# Design review: a nanobody against ribosomal silencing factor RsfS

## The starting design and its seat on the target

The target was RsfS from Acidobacteriota, a member of a protein family that keeps the ribosomal subunits from joining. The binder was a 117-residue nanobody (VHH). All structures and outcomes described here came from computation, and none was measured in an experiment.

Target sequence: MTVTPEIELAVSAALDRKARQIVVLDLRGISNITDYFLICHGTSSRQVQAIADAIAERLSGSPHREARIEGYRQGEWVLMDFIDFVVHIFTGEKRSFFNLERLWGDAPRKPYEDDFNDRSPTASLSRRTASARRDE

Starting design: QVQLAESGGGLVQPGGSLRLSCSASGGIESIILEGWYRQAPGKQRELVASILLFSRHITNYADSVKGRFTISRDNVEKRVYLEMNNLKPEDTAVYYCNAQDPDGEYWGQGTQVTVSS

This is the structural model for those sequences.
Amino acid sequence: MTVTPEIELAVSAALDRKARQIVVLDLRGISNITDYFLICHGTSSRQVQAIADAIAERLSGSPHREARIEGYRQGEWVLMDFIDFVVHIFTGEKRSFFNLERLWGDAPRKPYEDDFNDRSPTASLSRRTASARRDE
Amino acid sequence: QVQLAESGGGLVQPGGSLRLSCSASGGIESIILEGWYRQAPGKQRELVASILLFSRHITNYADSVKGRFTISRDNVEKRVYLEMNNLKPEDTAVYYCNAQDPDGEYWGQGTQVTVSS
């Protein structure tokens, strides 16, 4: 699956703020409304807001790349609508609850690995099975 | 508490059309995700269509219904519709309306759709 340079910049900005479990869903064969979802989570509302800020700043130099933002104040589900892609930044709890990844389960996806050793607490399984071992 | 009620099911011949409606009551202003699921006898419940209710409504469809079914929402009446065209015997199932807000997931009681010659 190939993504756009703007999505790669958004992913990079999210990683800079230690966003977790970044995945991009390719909706081009599924939705006529937008081409991609970028989904990730933070560990707190403040981190969710910081991730949104970093993405907004990184993309602000591109013409026509201002997002319409919803949910920023609460920081539990921040949505950034760039029209041709939509960023969803959740807290971990809200990500599991809304489970957008299930709803678009047929979409091709590209996960992005993170380097964060701060995976906690109840899981000590192998890195190879990170989703299985470290499913929160 | 959100309460959902489906209507519009029935018996139709192959190639026919039906329109399902789902009404929502209670604390419905916080609903952000709605959809239709179906369950045929002996099969698992499956997604038919969903609609994400933020600044732009974003829809999703199961492959088996793309081009034949349309989900839509009337924001004034707080109703979700499923327009079903070119119905096939394989579409026979109980159809359920679903809604989610930050605090919960809600289901209707279901409406039967039977496609039979």

Residues are numbered sequentially along each chain, not by an antibody scheme.

The starting design used all three of its binding loops. In CDR1, I32 lay against target W77 and F98, and L33 against target L103. In CDR2, L52 met target F37, W77 and W104, F54 rested on target L79 and H88, and I58 on target I33 and F37. Binder S55 touched target R68 and made a backbone hydrogen bond to target E70, while binder R56 formed a salt bridge with target D81.

From CDR3, the backbone of P102 hydrogen-bonded to target K94. In the framework, N60 reached target L103 and W104, and D63 sat near the like charge of target D106.

## The CDR loops on the target's hydrophobic face

The L33F variant was predicted to lose a great deal of affinity against the starting design, which served as the first baseline (the best design so far). Binder L33 in CDR1 had rested against target L103, and with phenylalanine there the complex could not be modelled reliably. The rigid ring may have been too bulky for a space that accommodated leucine.

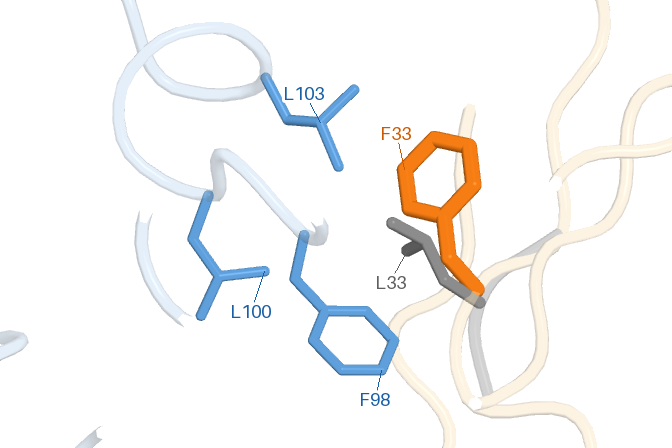
L33F overlaid on the earlier pose beside target F98, L100 and L103, with the old side chain in gray, the new one in orange and target residues in blue. Dashes in these pictures mark polar contacts in a single prediction; the text counts only contacts that most of the models share.

After F54S in CDR2 and G104P in CDR3, the binder was expected to hold the target far more loosely than the baseline did. Serine removed the ring that had covered target L79 and H88, and proline restricted the backbone at a position that had only grazed target F97. No dependable binding arrangement emerged, and either replacement could have been responsible.

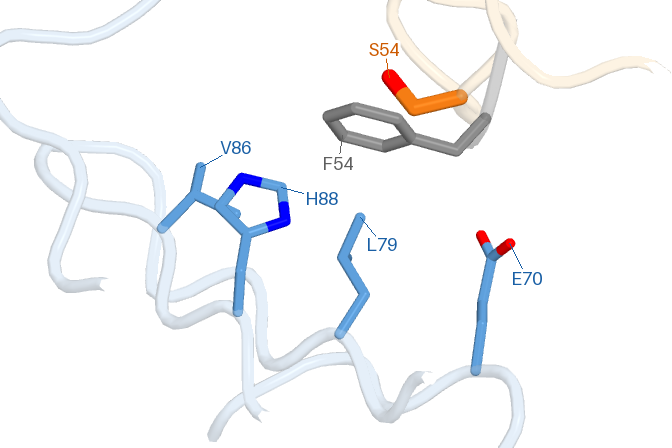
F54S overlaid on the earlier pose, with target E70, L79, V86 and H88.

Against the baseline, D103F was a predicted tie on binding. This CDR3 residue only brushed target F97, whether as aspartate or as phenylalanine. Placing one aromatic ring near another apparently gave no benefit without close packing, and the replacement was not kept.

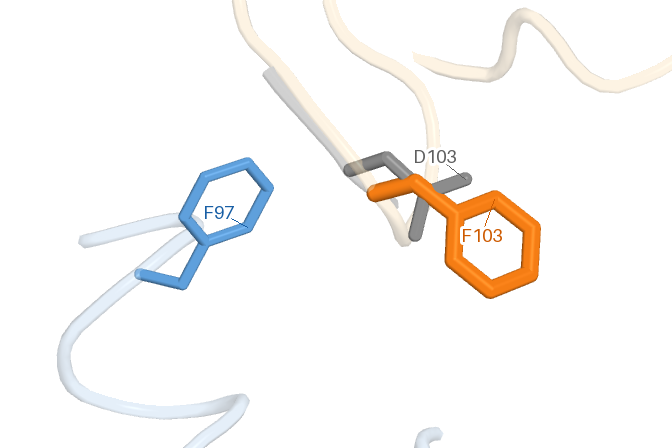
D103F beside target F97.

With I32Y in CDR1 and L52R in CDR2, the complex was predicted to form far less readily. Binder I32 had touched target W77 and F98, and binder L52 had sat among target F37, W77 and W104. The variant could not be placed with confidence. Burying a charge among those rings would plausibly be costly, though the larger tyrosine may also have crowded its site.

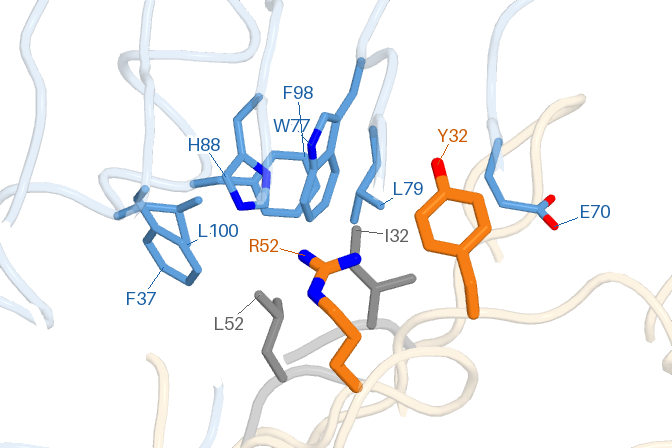
L52R and I32Y among target residues including F37, W77, L79 and F98.

## CDR2 along the target's acidic strand residues

Once L33S and R56Q were introduced, the design became a much weaker binder in the prediction. Serine shortened the CDR1 side chain that had met target L103. Glutamine removed the charge of binder R56, which had paired with target D81 while also lying against target I33 and I83 and hydrogen-bonding to their backbones. The new contacts could not be established, and the two effects could not be separated.

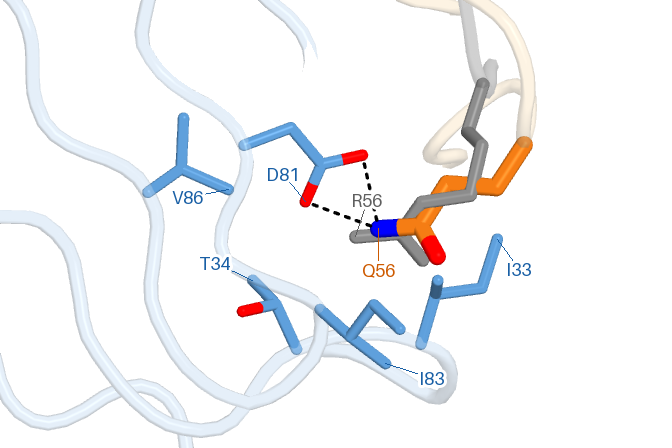
R56Q with target I33, T34, D81, I83 and V86.

The R56K variant was predicted to lose affinity. It kept the positive charge suited to target D81, yet yielded no trustworthy model of the complex. Arginine's broad guanidinium group can serve a carboxylate and backbone carbonyls at once, and in this background the bonds to target I33 and I83 may have helped to seat CDR2.

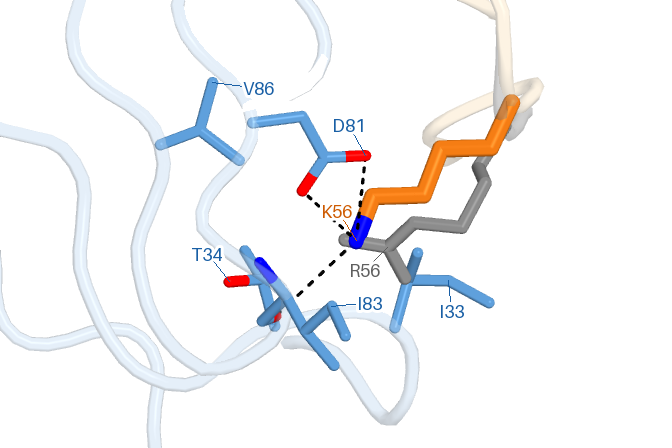
R56K near target D81, I33 and I83.

After S55G, the binder was predicted to hold the target far more tightly than the baseline did. This CDR2 position gave up its contact with target R68 but kept its backbone hydrogen bond to target E70. Elsewhere, binder Q100 gained a hydrogen bond to the backbone of target F97, and binder L52 lost contact with target W104. Glycine allows backbone angles that are unfavorable for serine, so it may have let the loop relax and the whole binder settle differently. This variant became the baseline.

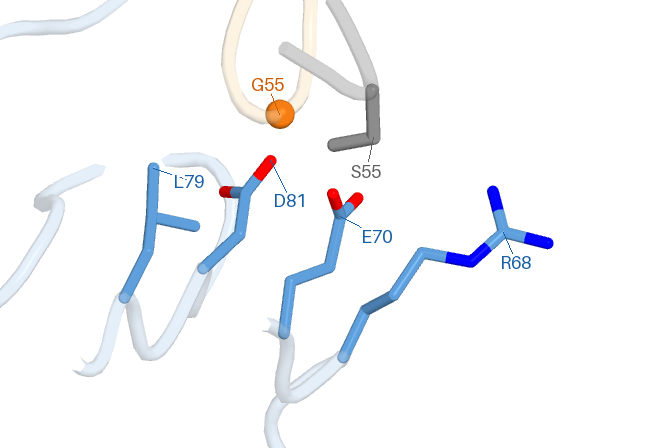
S55G with target R68, E70, L79 and D81.

## The target's helix and the neighboring strands

Against the new baseline, Q100K was a predicted win on binding and was carried forward. In CDR3, the glutamine had touched target F98 and hydrogen-bonded to the backbone of target F97. Lysine preserved those interactions and also lay against F97, while binder R56 picked up packing against target I33. Lysine's long carbon chain probably suited the helix's phenylalanines, with its charged tip still able to reach the backbone.

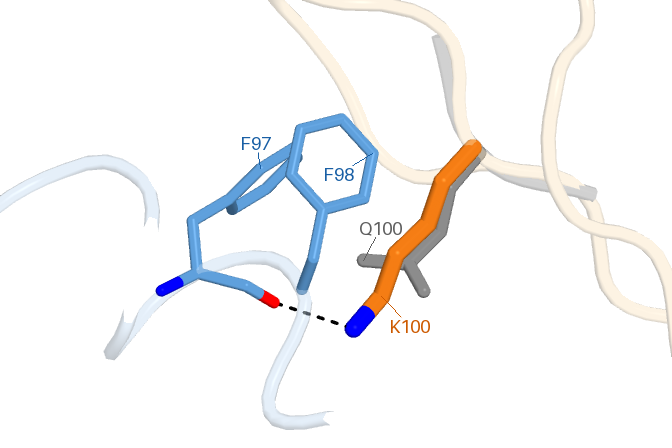
Q100K beside target F97 and F98.

With F54Q, the complex was expected to form far less readily. In the baseline, binder F54 lay over target E70, W77 and L79, and glutamine touched the same residues, so the contacts alone did not explain the loss. A smaller, polar amide may simply have covered this partly hydrophobic stretch of sheet less well than the ring.

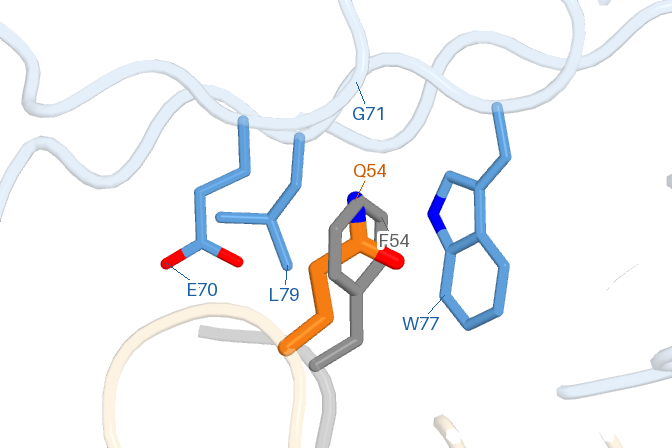
F54Q over target E70, G71, W77 and L79.

Once R56K and D103V were introduced, the modelled binding was neither tighter nor weaker. Binder K56 kept the salt bridge to target D81 and the packing against target I33, but lost the hydrogen bonds to the backbones of target I33 and I83. In CDR3, valine gave up a salt bridge that D103 had by then formed with target K94, and only skimmed target K94 and F97.

The same lysine had been unfavorable in the starting design. Either the later background tolerated it better or the valine offset its cost. Neither replacement was kept.

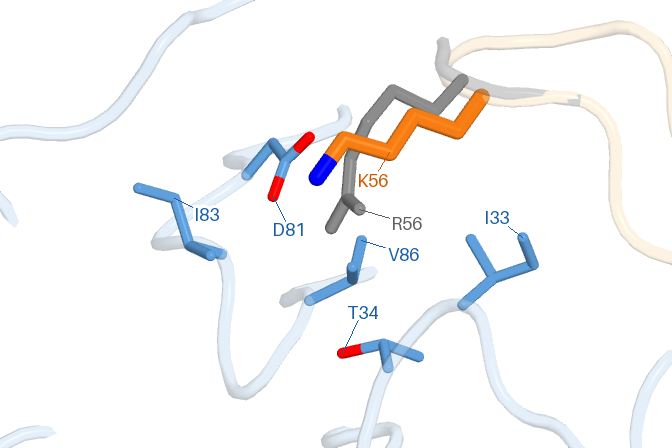
R56K with target I33, T34, D81, I83 and V86.

The variant with I32L and P102L was predicted to gain affinity, and both replacements entered the baseline. In CDR1, L32 touched target W77 and F98 as isoleucine had. In CDR3, L102 kept the backbone hydrogen bond to target K94 and added packing against target F98, although binder G55 lost its bond to target E70. Fuller burial of F98 was a plausible reason for the gain, but neither leucine was tested alone.

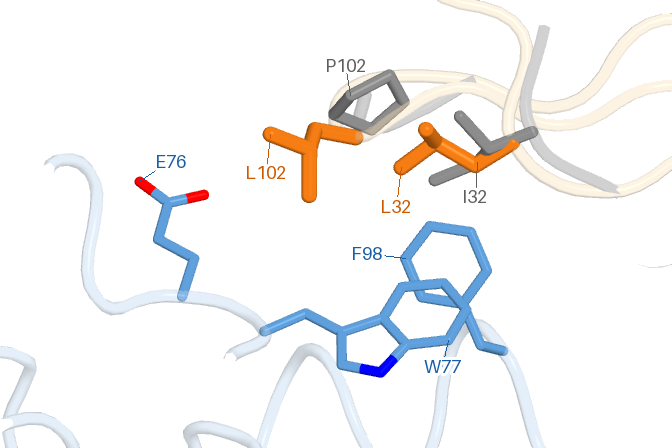
P102L and I32L around target E76, W77 and F98.

## CDR2 from its base to its tip

After T59I, the binder was expected to hold the target about as tightly as the baseline did. At the end of CDR2, threonine had made only glancing contact with target W104, and isoleucine found no consistent partner. Binder L52 regained its contact with target W104, to no clear benefit. Position 59 appeared peripheral, and the threonine stayed.

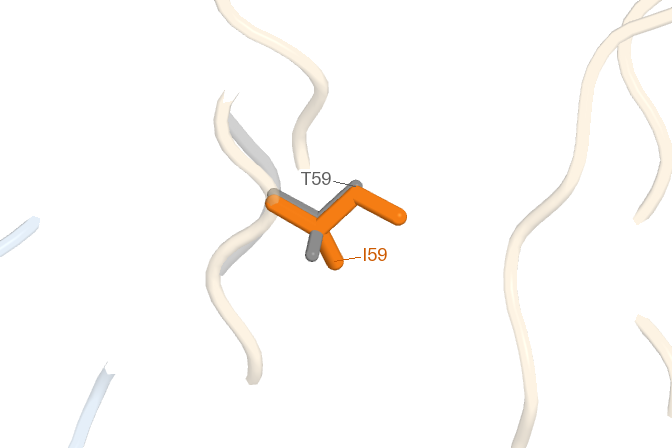
T59I, with no target residue near enough to be drawn.

Against the baseline, F54T with D101W was a predicted loss on binding. Binder T54 hydrogen-bonded to target E70 and still touched target W77 and L79, but lacked the ring's packing against target E70 and G71. In CDR3, residue 101 remained at the fringe of target F97 and F98 despite its added bulk.

The loss came even though binder L52, G55 and R56 gained contacts with target W104, E70 and I83, respectively. Reduced coverage of the sheet may have outweighed those additions, but a cost from the tryptophan could not be excluded.

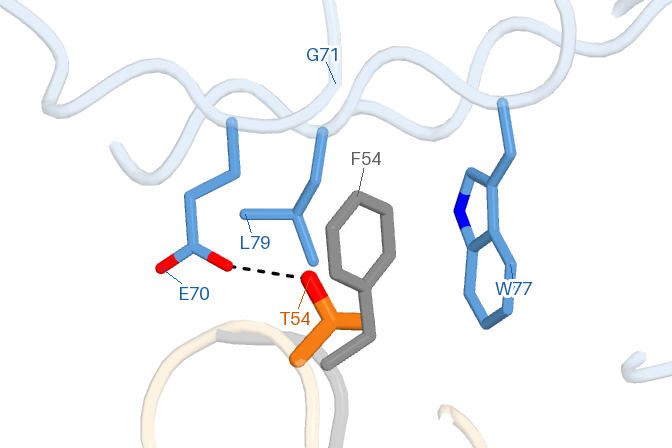
F54T with target E70, G71, W77 and L79.

## Around target F97 and F98

With L32I and E105Y, the complex was predicted to form far less readily. Binder position 32, returned to its starting isoleucine, still touched target W77 and F98. Position 105 in CDR3 lay against target F97 both before and after. These unchanged partners offered no explanation, and the cause could have been isoleucine's different branching, the loss of glutamate's charge or the bulk of tyrosine.

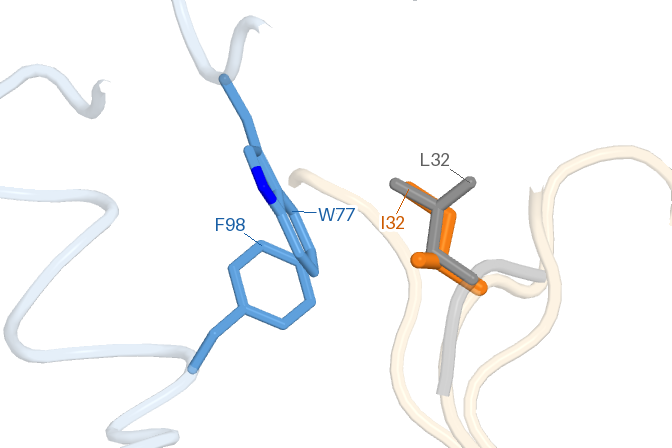
L32I beside target W77 and F98.

Once K100R was introduced, the design was computed to be neither a tighter nor a weaker binder. Like lysine, arginine lay along target F97 and F98 and bonded to the backbone of F97, and it also reached the backbone of F98. The extra bond brought no evident advantage, which suggested that either long, basic side chain could fill the role. Lysine was retained.

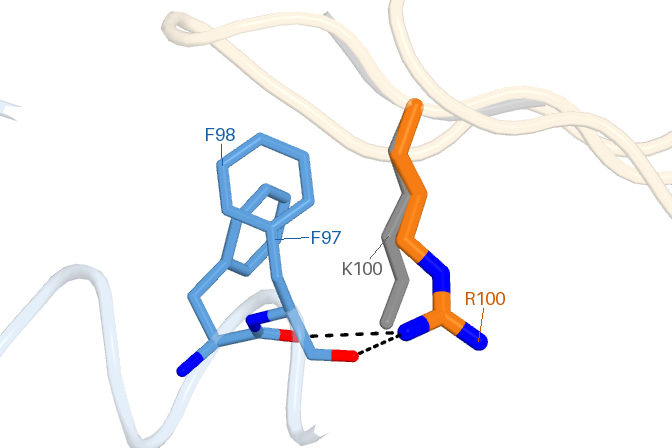
K100R beside target F97 and F98.

## The sheet around target W77 and L79

The F54R variant was predicted to keep its affinity, and the baseline stayed unchanged. Arginine lost the contact with target G71 but lay over target E70, W77 and L79 and hydrogen-bonded to the backbone of W77. Binder G55 also recovered its bond to target E70. Arginine's length and flat, charged head may have let it stand in for the ring beside a tryptophan and a glutamate, where the shorter, neutral glutamine could not.

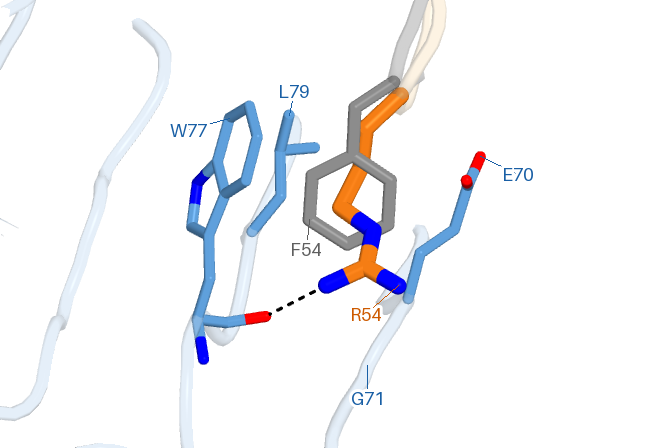
F54R over target E70, G71, W77 and L79.

After F54W and E105F, the binder was predicted to hold the target far more loosely than the baseline did. Binder W54 touched target E70, G71 and L79 but no longer target W77, while binder F105 stayed against target F97. The larger ring may have fitted the sheet poorly. However, the earlier variant with an aromatic residue at binder position 105 had also fared badly, so that replacement was equally suspect.

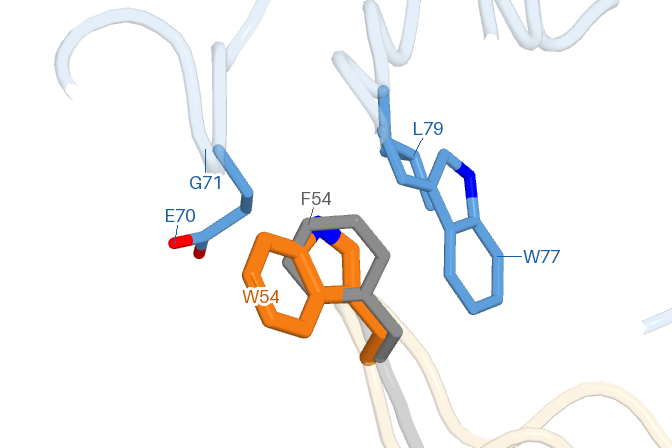
F54W with target E70, G71, W77 and L79.

Against the baseline, L52P with F54Y was predicted to lose on binding by a wide margin. Binder Y54 kept the phenylalanine's partners, whereas P52 lost leucine's contact with target W77 and made no lasting one in its place. Added contacts from binder G55, R56 and I58 to target E70, I83 and T34, respectively, did not compensate. Proline seemed the likelier cause, since it also removes a backbone hydrogen-bond donor, but the tyrosine was never tested separately.

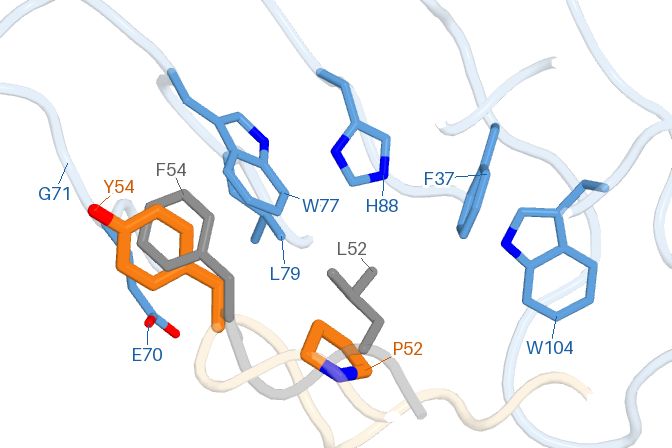
F54Y and L52P among target residues including F37, E70, W77, L79 and W104.

## The interface as a whole

The best design carried I32L, S55G, Q100K and P102L. It was predicted to bind far better than the starting design, and its interface was modelled with confidence.

Final design: QVQLAESGGGLVQPGGSLRLSCSASGGIESILLEGWYRQAPGKQRELVASILLFGRHITNYADSVKGRFTISRDNVEKRVYLEMNNLKPEDTAVYYCNAKDLDGEYWGQGTQVTVSS

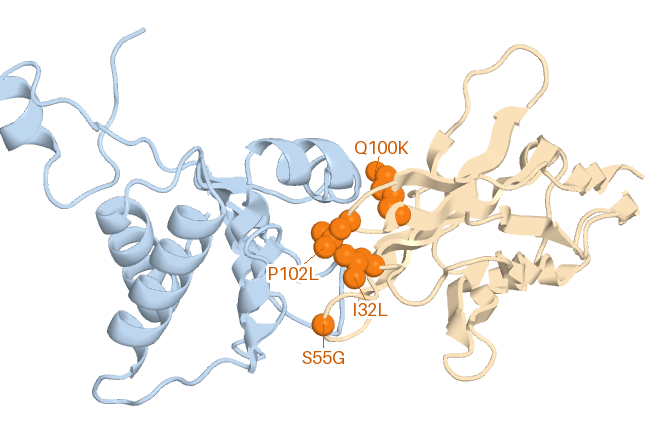
The whole final complex, with the target in pale blue, the binder in pale orange and the side chains that differ from the start as orange spheres.

The predictions favored aliphatic side chains around the target's hydrophobic residues: binder L32 and L52 at target W77, binder L32, L33 and L102 at target F98, and binder I58 at target I33, F37 and W104. The framework extended this surface, with L47 against target L103, N60 bonded to that residue's backbone, and K66 paired with target D106.

The clearest single preferences were for glycine at binder position 55 and a long, basic residue at position 100, lying along target F97 and F98 and bonding to the backbone there. Binder position 54 favored phenylalanine or arginine over the target's sheet. At binder position 56, arginine was the safer partner for target D81, with lysine tolerated only in a later, paired variant.

The predictions argued against phenylalanine at binder position 33 and glutamine at 54. With less certainty, because the replacements came in pairs, they also disfavored serine at 33, arginine or proline at 52, small polar residues at 54, loss of the charge at 56, proline at 104, and aromatic residues at 32 or 105. Adding hydrophobic bulk at the binder's peripheral positions 59 and 103 brought no predicted gain.